Side-chain substitutions in a nanobody directed against a BolA/IbaG family protein

The target was a BolA/IbaG family iron-sulfur metabolism protein from Pseudomonadota. Its binding site comprised the N-terminal helix, a nearby strand and a glycine-rich segment bearing a tryptophan. All structures and binding effects described here were computed, not measured.

Target sequence: MIADEMQERLRELQPSRLEIIDESEGHRGHGGWREGGETHFRIVIASPQFAGLGRVAQHRLVHRTLGDIVPRIHALALELAES

Starting nanobody: QVQLQESGGGLVEAGGSLRLSCLGSGLALRYYDGGWFRQAPGKEREFVASISDTGVTLNYADSVKGRFTISRDNAKNTVYLQMSSLKPEDTAVYYCAGRRRGLPDVWGQGTQVTVSS

Predicted starting complex, target first:
Amino acid sequence: MIADEMQERLRELQPSRLEIIDESEGHRGHGGWREGGETHFRIVIASPQFAGLGRVAQHRLVHRTLGDIVPRIHALALELAES
Amino acid sequence: QVQLQESGGGLVEAGGSLRLSCLGSGLALRYYDGGWFRQAPGKEREFVASISDTGVTLNYADSVKGRFTISRDNAKNTVYLQMSSLKPEDTAVYYCAGRRRGLPDVWGQGTQVTVSS
């Protein structure tokens, strides 16, 4: 799953808060649990590695950390949180 | 044997809020994805929200995005559903569920939520 790959990559930032929300149109999967289309994600993240960085630099750090996952999805919304 | 126990349901006015709790009375929820489902009379049970065992990955049904928030507290062996801006169409029995890879899903008994206009 793309969300699992994102979580693994973002561990590098030692986040104090990390939430990955699949905002894609979803469909019913096994047991009726939602299976998202894995195309649109919102990530809420707080990291000590944001210290001393402006908002643009924080955004770039997250994008760089995700690396080649970013072109595999259609949309990524970042919420750069305090904690 | 009851493994998941919901609480916090009741009657509430439209626009109001409720917090549902799901206690893992018979299992350790930290090993499970947590989920909330609901079923209104004459309708299929539908997915509401889920949270991965790590608490990192969240999913919401379109009908509840922005109004409901799923969370977990593994120290209390509990998954929560905070419901805000409630509407009459949210009226249903709400079920807690647990999912673990390689095991059958686990379900609670349900708690009634009734939203009056």
């Amino acid at each position: 799953m793309i969300a699992d790959e994102m979580q693994e990559r973002l561990r590098e930032l030692q986040p104090s808060r990390l939430e990955i929300i699949d905002e894609s149109e979803g469909h019913r999967g096994h047991g009726g649990w939602r299976e998202g289309g894995e195309t649109h994600f919102r990530i809420v993240i707080a990291s000590p590695q944001f210290a001393g960085l402006g908002r643009v630099a924080q955004h770039r750090l997250v994008h760089r950390t995700l690396g080649d996952i970013v072109p595999r999805i259609h949309a990524l919304a970042l919420e750069l949180a305090e904690s | 044997q009851v493994q998941l126990q919901e609480s916090g349901g009741g009657l509430v006015e439209a626009g109001g809020s409720l917090r549902l709790s799901c206690l893992g009375s018979g299992l350790a929820l930290r090993y499970y994805d947590g989920g909330w489902f609901r079923q209104a009379p004459g309708k299929e049970r539908e997915f509401v929200a889920s949270i991965s065992d790590t608490g990192v990955t969240l999913n919401y049904a379109d009908s509840v995005k922005g109004r409901f928030t799923i969370s977990r507290d593994n120290a209390k062996n509990t998954v929560y559903l905070q419901m805000s801006s409630l509407k009459p169409e949210d009226t249903a029995v709400y079920y807690c569920a647990g999912r673990r890879r390689g095991l059958p899903d686990v379900w609670g008994q349900g708690t009634q939520v009734t939203v009056s206009s």

Residues were numbered sequentially along each chain, not by an antibody scheme. In the starting model, the binder's CDR2 paired backbone to backbone with target I20 and D22, while framework and CDR residues surrounded target W33. Each variant was built on, and compared with, the current lead, initially the starting nanobody.

1. In the D105P variant, predicted recognition of the target was far poorer. Binder D105, in CDR3, had hydrogen-bonded to target W33, and the variant gave no reliable model of the complex. Proline lacks the carboxylate and restricts the backbone, either of which could have been responsible. D105 was retained.

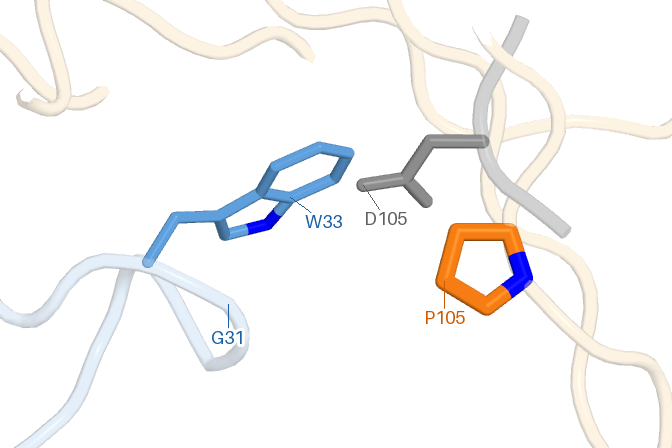
D105P near target G31 and W33, with the old side chain in gray, the new in orange and target residues in blue. Throughout, dashed lines are the polar contacts of just the one model drawn; some don't hold up in repeat predictions, and the text doesn't count them.

2. Our model estimated that N59K boosted binding. The CDR2 asparagine had hydrogen-bonded to target R34; lysine bonded to that residue's backbone and also packed against target D22. A longer, positively charged side chain plausibly suited this acidic neighbor. The variant became the current lead.

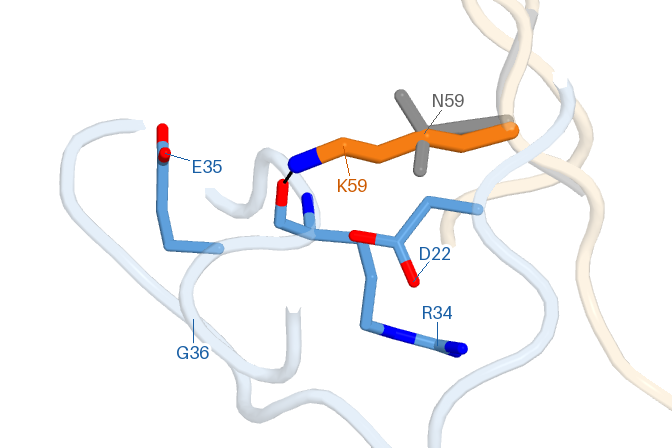
N59K with target D22, R34, E35 and G36.

3. If G35R and D105L were made together, binding would probably be severely compromised. Binder G35, in CDR1, had only grazed target W33, while D105 had hydrogen-bonded to it. No dependable complex emerged. Arginine may have crowded the tryptophan, and leucine could not supply that side-chain bond, but the effects were inseparable. Neither was kept.

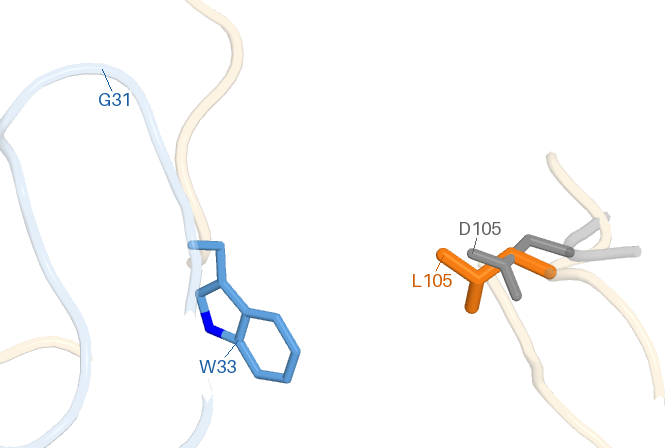
D105L with target G31 and W33.

4. The predicted effect of G34A on binding was roughly neutral. Like glycine, alanine at this CDR1 position made only marginal contact with target W33. The added methyl group appeared to be tolerated without contributing, and the current lead stood.

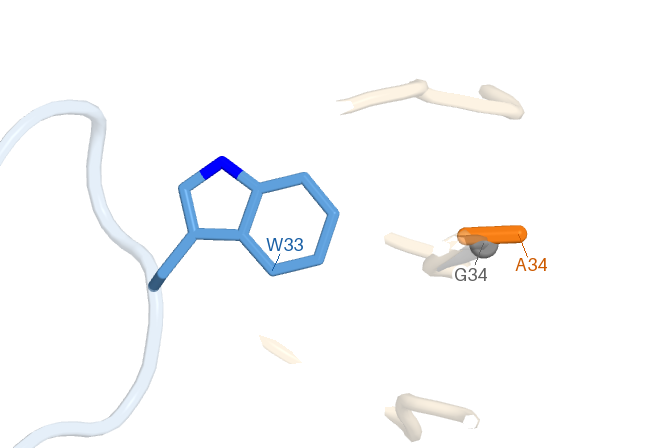
G34A beside target W33.

5. The next substitution, A97M, was predicted to hurt binding greatly. Binder A97, at the base of CDR3, had packed against target W33, but with methionine the complex could not be modelled with confidence. The tryptophan probably left too little room for a long side chain, and alanine stayed.

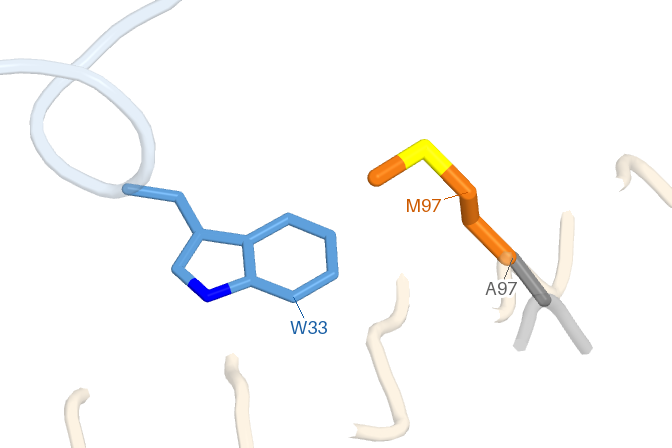
A97M beside target W33.

6. In the T54N variant, modelled recognition was poorer. In the current lead, this CDR2 threonine lay at the edge of contact with Q7 of the target helix, whereas asparagine formed a hydrogen bond to it. The contacts therefore did not explain the decline, and the substitution was dropped.

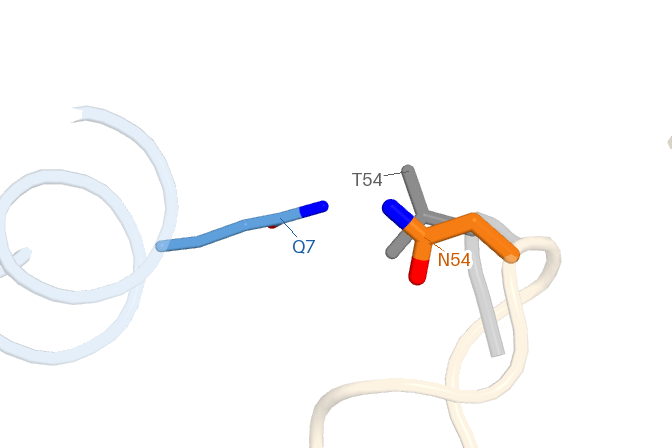
T54N beside target Q7.

7. Our model estimated that G35T with V56L sharply diminished binding. Binder G35 had bordered target W33, and V56, in CDR2, had packed against target Q7, L18 and I20 while pairing with the I20 backbone. The variant yielded no credible binding geometry and was discarded. Both replacements of G35 had now fared badly, hinting at limited space, although neither was tested alone.

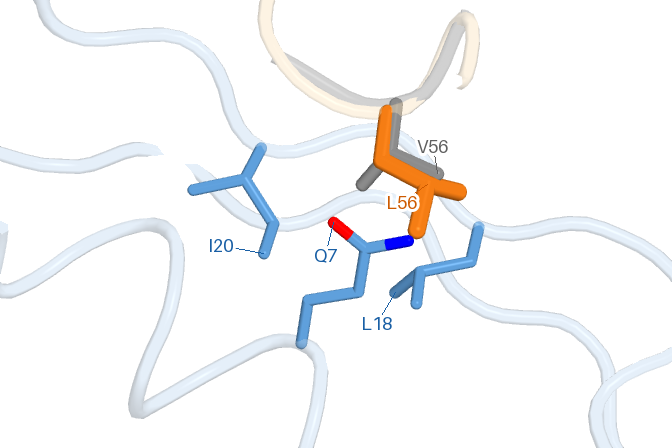
V56L, with the variant laid onto the earlier design's pose, beside target Q7, L18 and I20.

8. If L58F were made, binding would probably be improved. Like leucine, phenylalanine in this CDR2 position packed on target E19 and I21 and kept the backbone bonds to I20 and D22. Elsewhere, binder D33 gained packing on target W33, and binder V56 lost its packing on I20. The broader ring may have covered the strand more fully, and the variant became the current lead.

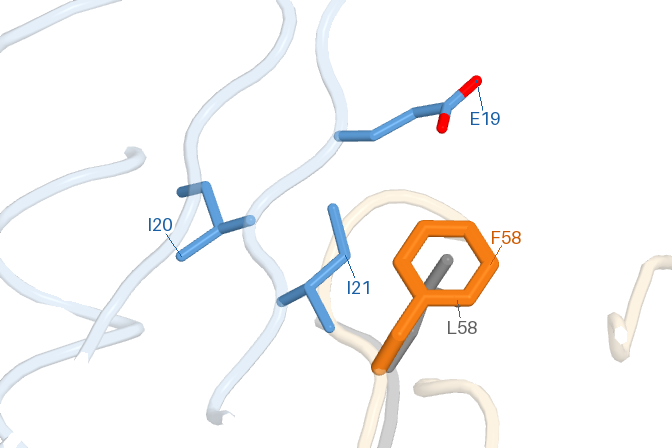
L58F with target E19, I20 and I21.

9. The computed effect of T57I on binding was favorable. The CDR2 threonine had packed on target A3; isoleucine reached D4 as well, suggesting that a larger nonpolar group fitted the helix better. Binder V56 regained packing on target I20 and binder K59 packed on target R34. Binder K65 lost a hydrogen bond to the target E23 backbone, but also a potentially repulsive approach to R34. T57I was carried forward.

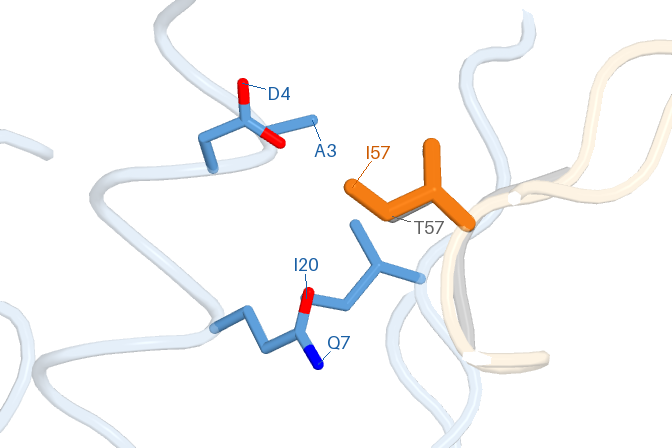
T57I with target A3, D4, Q7 and I20.

10. The pairing of T54Y with I57W was predicted to hurt binding severely. In the current lead, T54 had packed against and hydrogen-bonded to target Q7, and I57 had rested on target A3 and D4. No trustworthy complex was obtained, perhaps because these bulky rings could not both fit against the helix. Both were set aside.

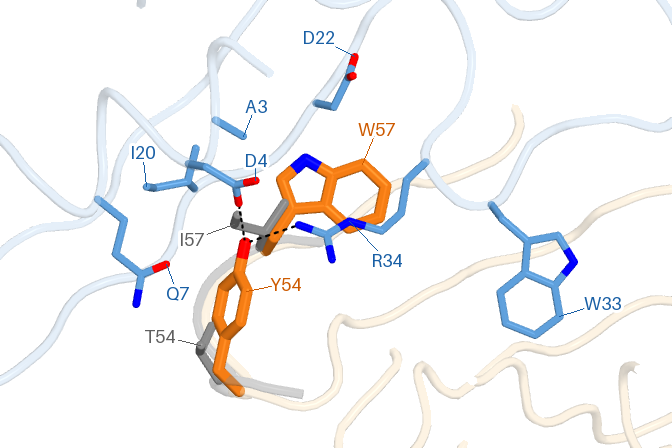
I57W and T54Y with target A3, D4, Q7, I20, D22, W33 and R34.

11. In the T54S variant, predicted recognition was essentially intact. Serine preserved the hydrogen bond to target Q7 but gave up threonine's packing there, suggesting that a small hydroxyl-bearing side chain sufficed. With no clear gain, threonine remained.

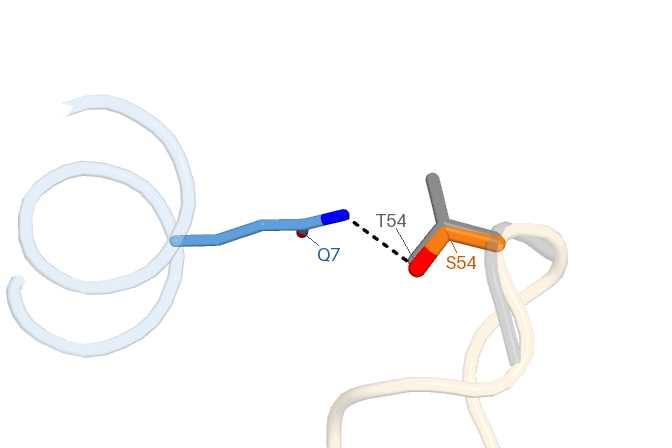
T54S beside target Q7.

12. Our model estimated that V56I with F58H diminished binding. Both new residues kept their predecessors' packing and backbone bonds. However, binder T54 lost its contacts with target Q7 and binder K59 its packing on target R34, while binder K65 regained its bond to target E23. The more polar histidine may have suited target I21 less well, but its role was not isolated. The current lead was unchanged.

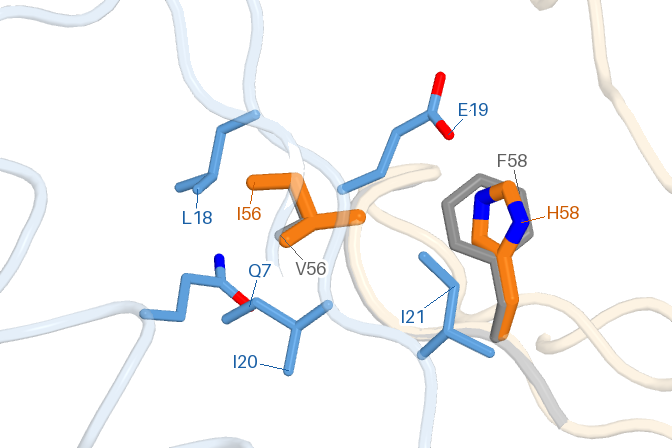
V56I and F58H with target Q7, L18, E19, I20 and I21.

13. If F58P were made, binding would probably be badly compromised. Binder F58 had packed on the target strand and formed backbone bonds with I20 and D22; with proline, no convincing complex was found. Proline has no amide hydrogen to donate and fits strands poorly, so it likely disrupted the pairing. Phenylalanine was retained.

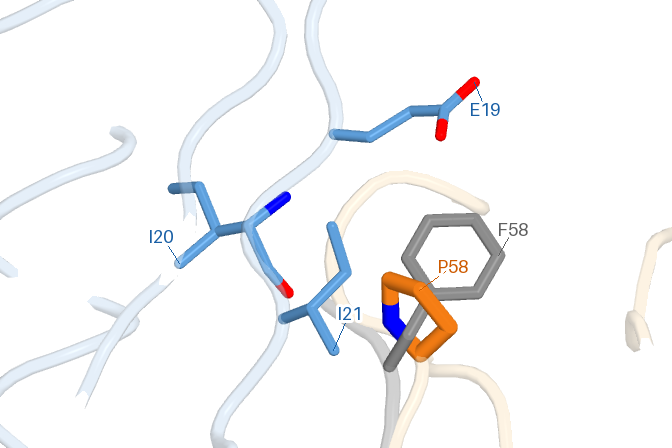
F58P, with the variant laid onto the earlier design's pose, beside target E19, I20 and I21.

14. The predicted effect of T54Y with G98S was detrimental. Tyrosine scarcely met target Q7, forfeiting threonine's hydrogen bond and packing, and binder K59 no longer packed on target R34. In CDR3, serine remained as peripheral to target W33 as glycine had been. The loss at Q7 was a plausible but unproven cause, and neither substitution was adopted.

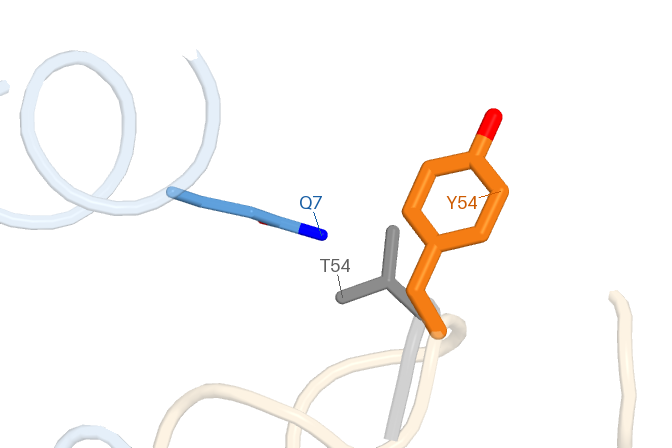
T54Y beside target Q7.

15. The substitution I57S was predicted to hurt binding greatly. Isoleucine had packed on target A3 and D4, whereas serine merely brushed A3 and I20. Binder V56 also lost packing on target I20, although binder K65 bonded to the target E23 backbone. Serine probably left the space beside the helix underfilled, and isoleucine stayed.

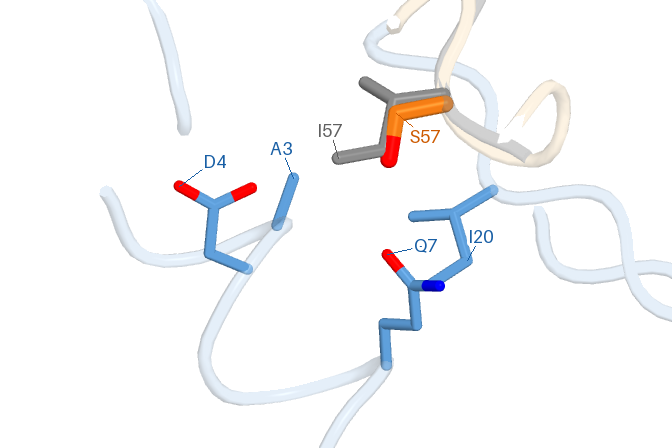
I57S with target A3, D4, Q7 and I20.

16. In the variant combining V56F and G98V, predicted recognition was better. Binder F56 kept the packing on target Q7 and L18 and the backbone bond to I20, but not the packing on I20. Binder V98, like glycine, hardly contacted target W33, and binder A97 ceased packing on it. These contacts did not account for the gain, nor could either substitution be credited alone. Both were carried forward.

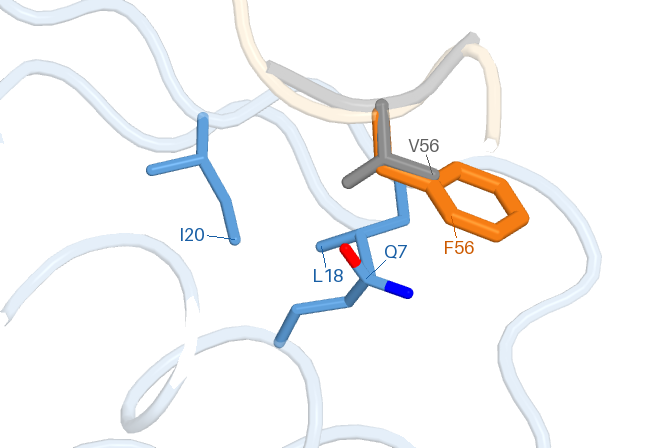
V56F with target Q7, L18 and I20.

This last variant was the best overall, carrying V56F, T57I, L58F, N59K and G98V. Its predicted binding was far better than that of the starting nanobody, and its interface was modelled with confidence.

Final nanobody: QVQLQESGGGLVEAGGSLRLSCLGSGLALRYYDGGWFRQAPGKEREFVASISDTGFIFKYADSVKGRFTISRDNAKNTVYLQMSSLKPEDTAVYYCAVRRRGLPDVWGQGTQVTVSS

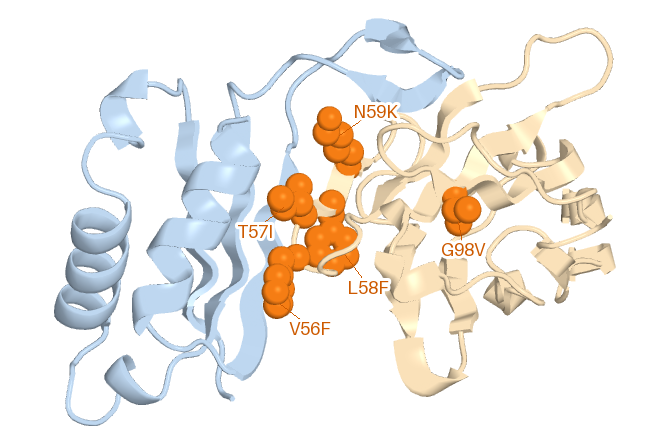
The final complex, with the target in pale blue, the binder in pale orange and side chains differing from the start as orange spheres.

The predictions favored a CDR2 that paired with the target strand at I20 and D22 and presented nonpolar side chains: isoleucine at binder position 57 against target A3, D4 and I20, phenylalanine at 58 over E19 and I21, and phenylalanine at 56 against Q7 and L18, the last supported only in combination with G98V. They also favored threonine or serine at 54, facing target Q7, and lysine at 59, between target D22 and R34. Target W33 was held by binder F37, F47, S50, R99 and D105, while binder E44 and R99 formed salt bridges with target R28 and E35, respectively; of these binder residues, only D105 was varied.

The predictions disfavored proline at 58 or 105, methionine at 97, serine at 57 and asparagine at 54. Less certainly, since they were tested only in pairs, they argued against replacing binder G35 and against tyrosine at 54, leucine at 56 or 105, tryptophan at 57 and histidine at 58.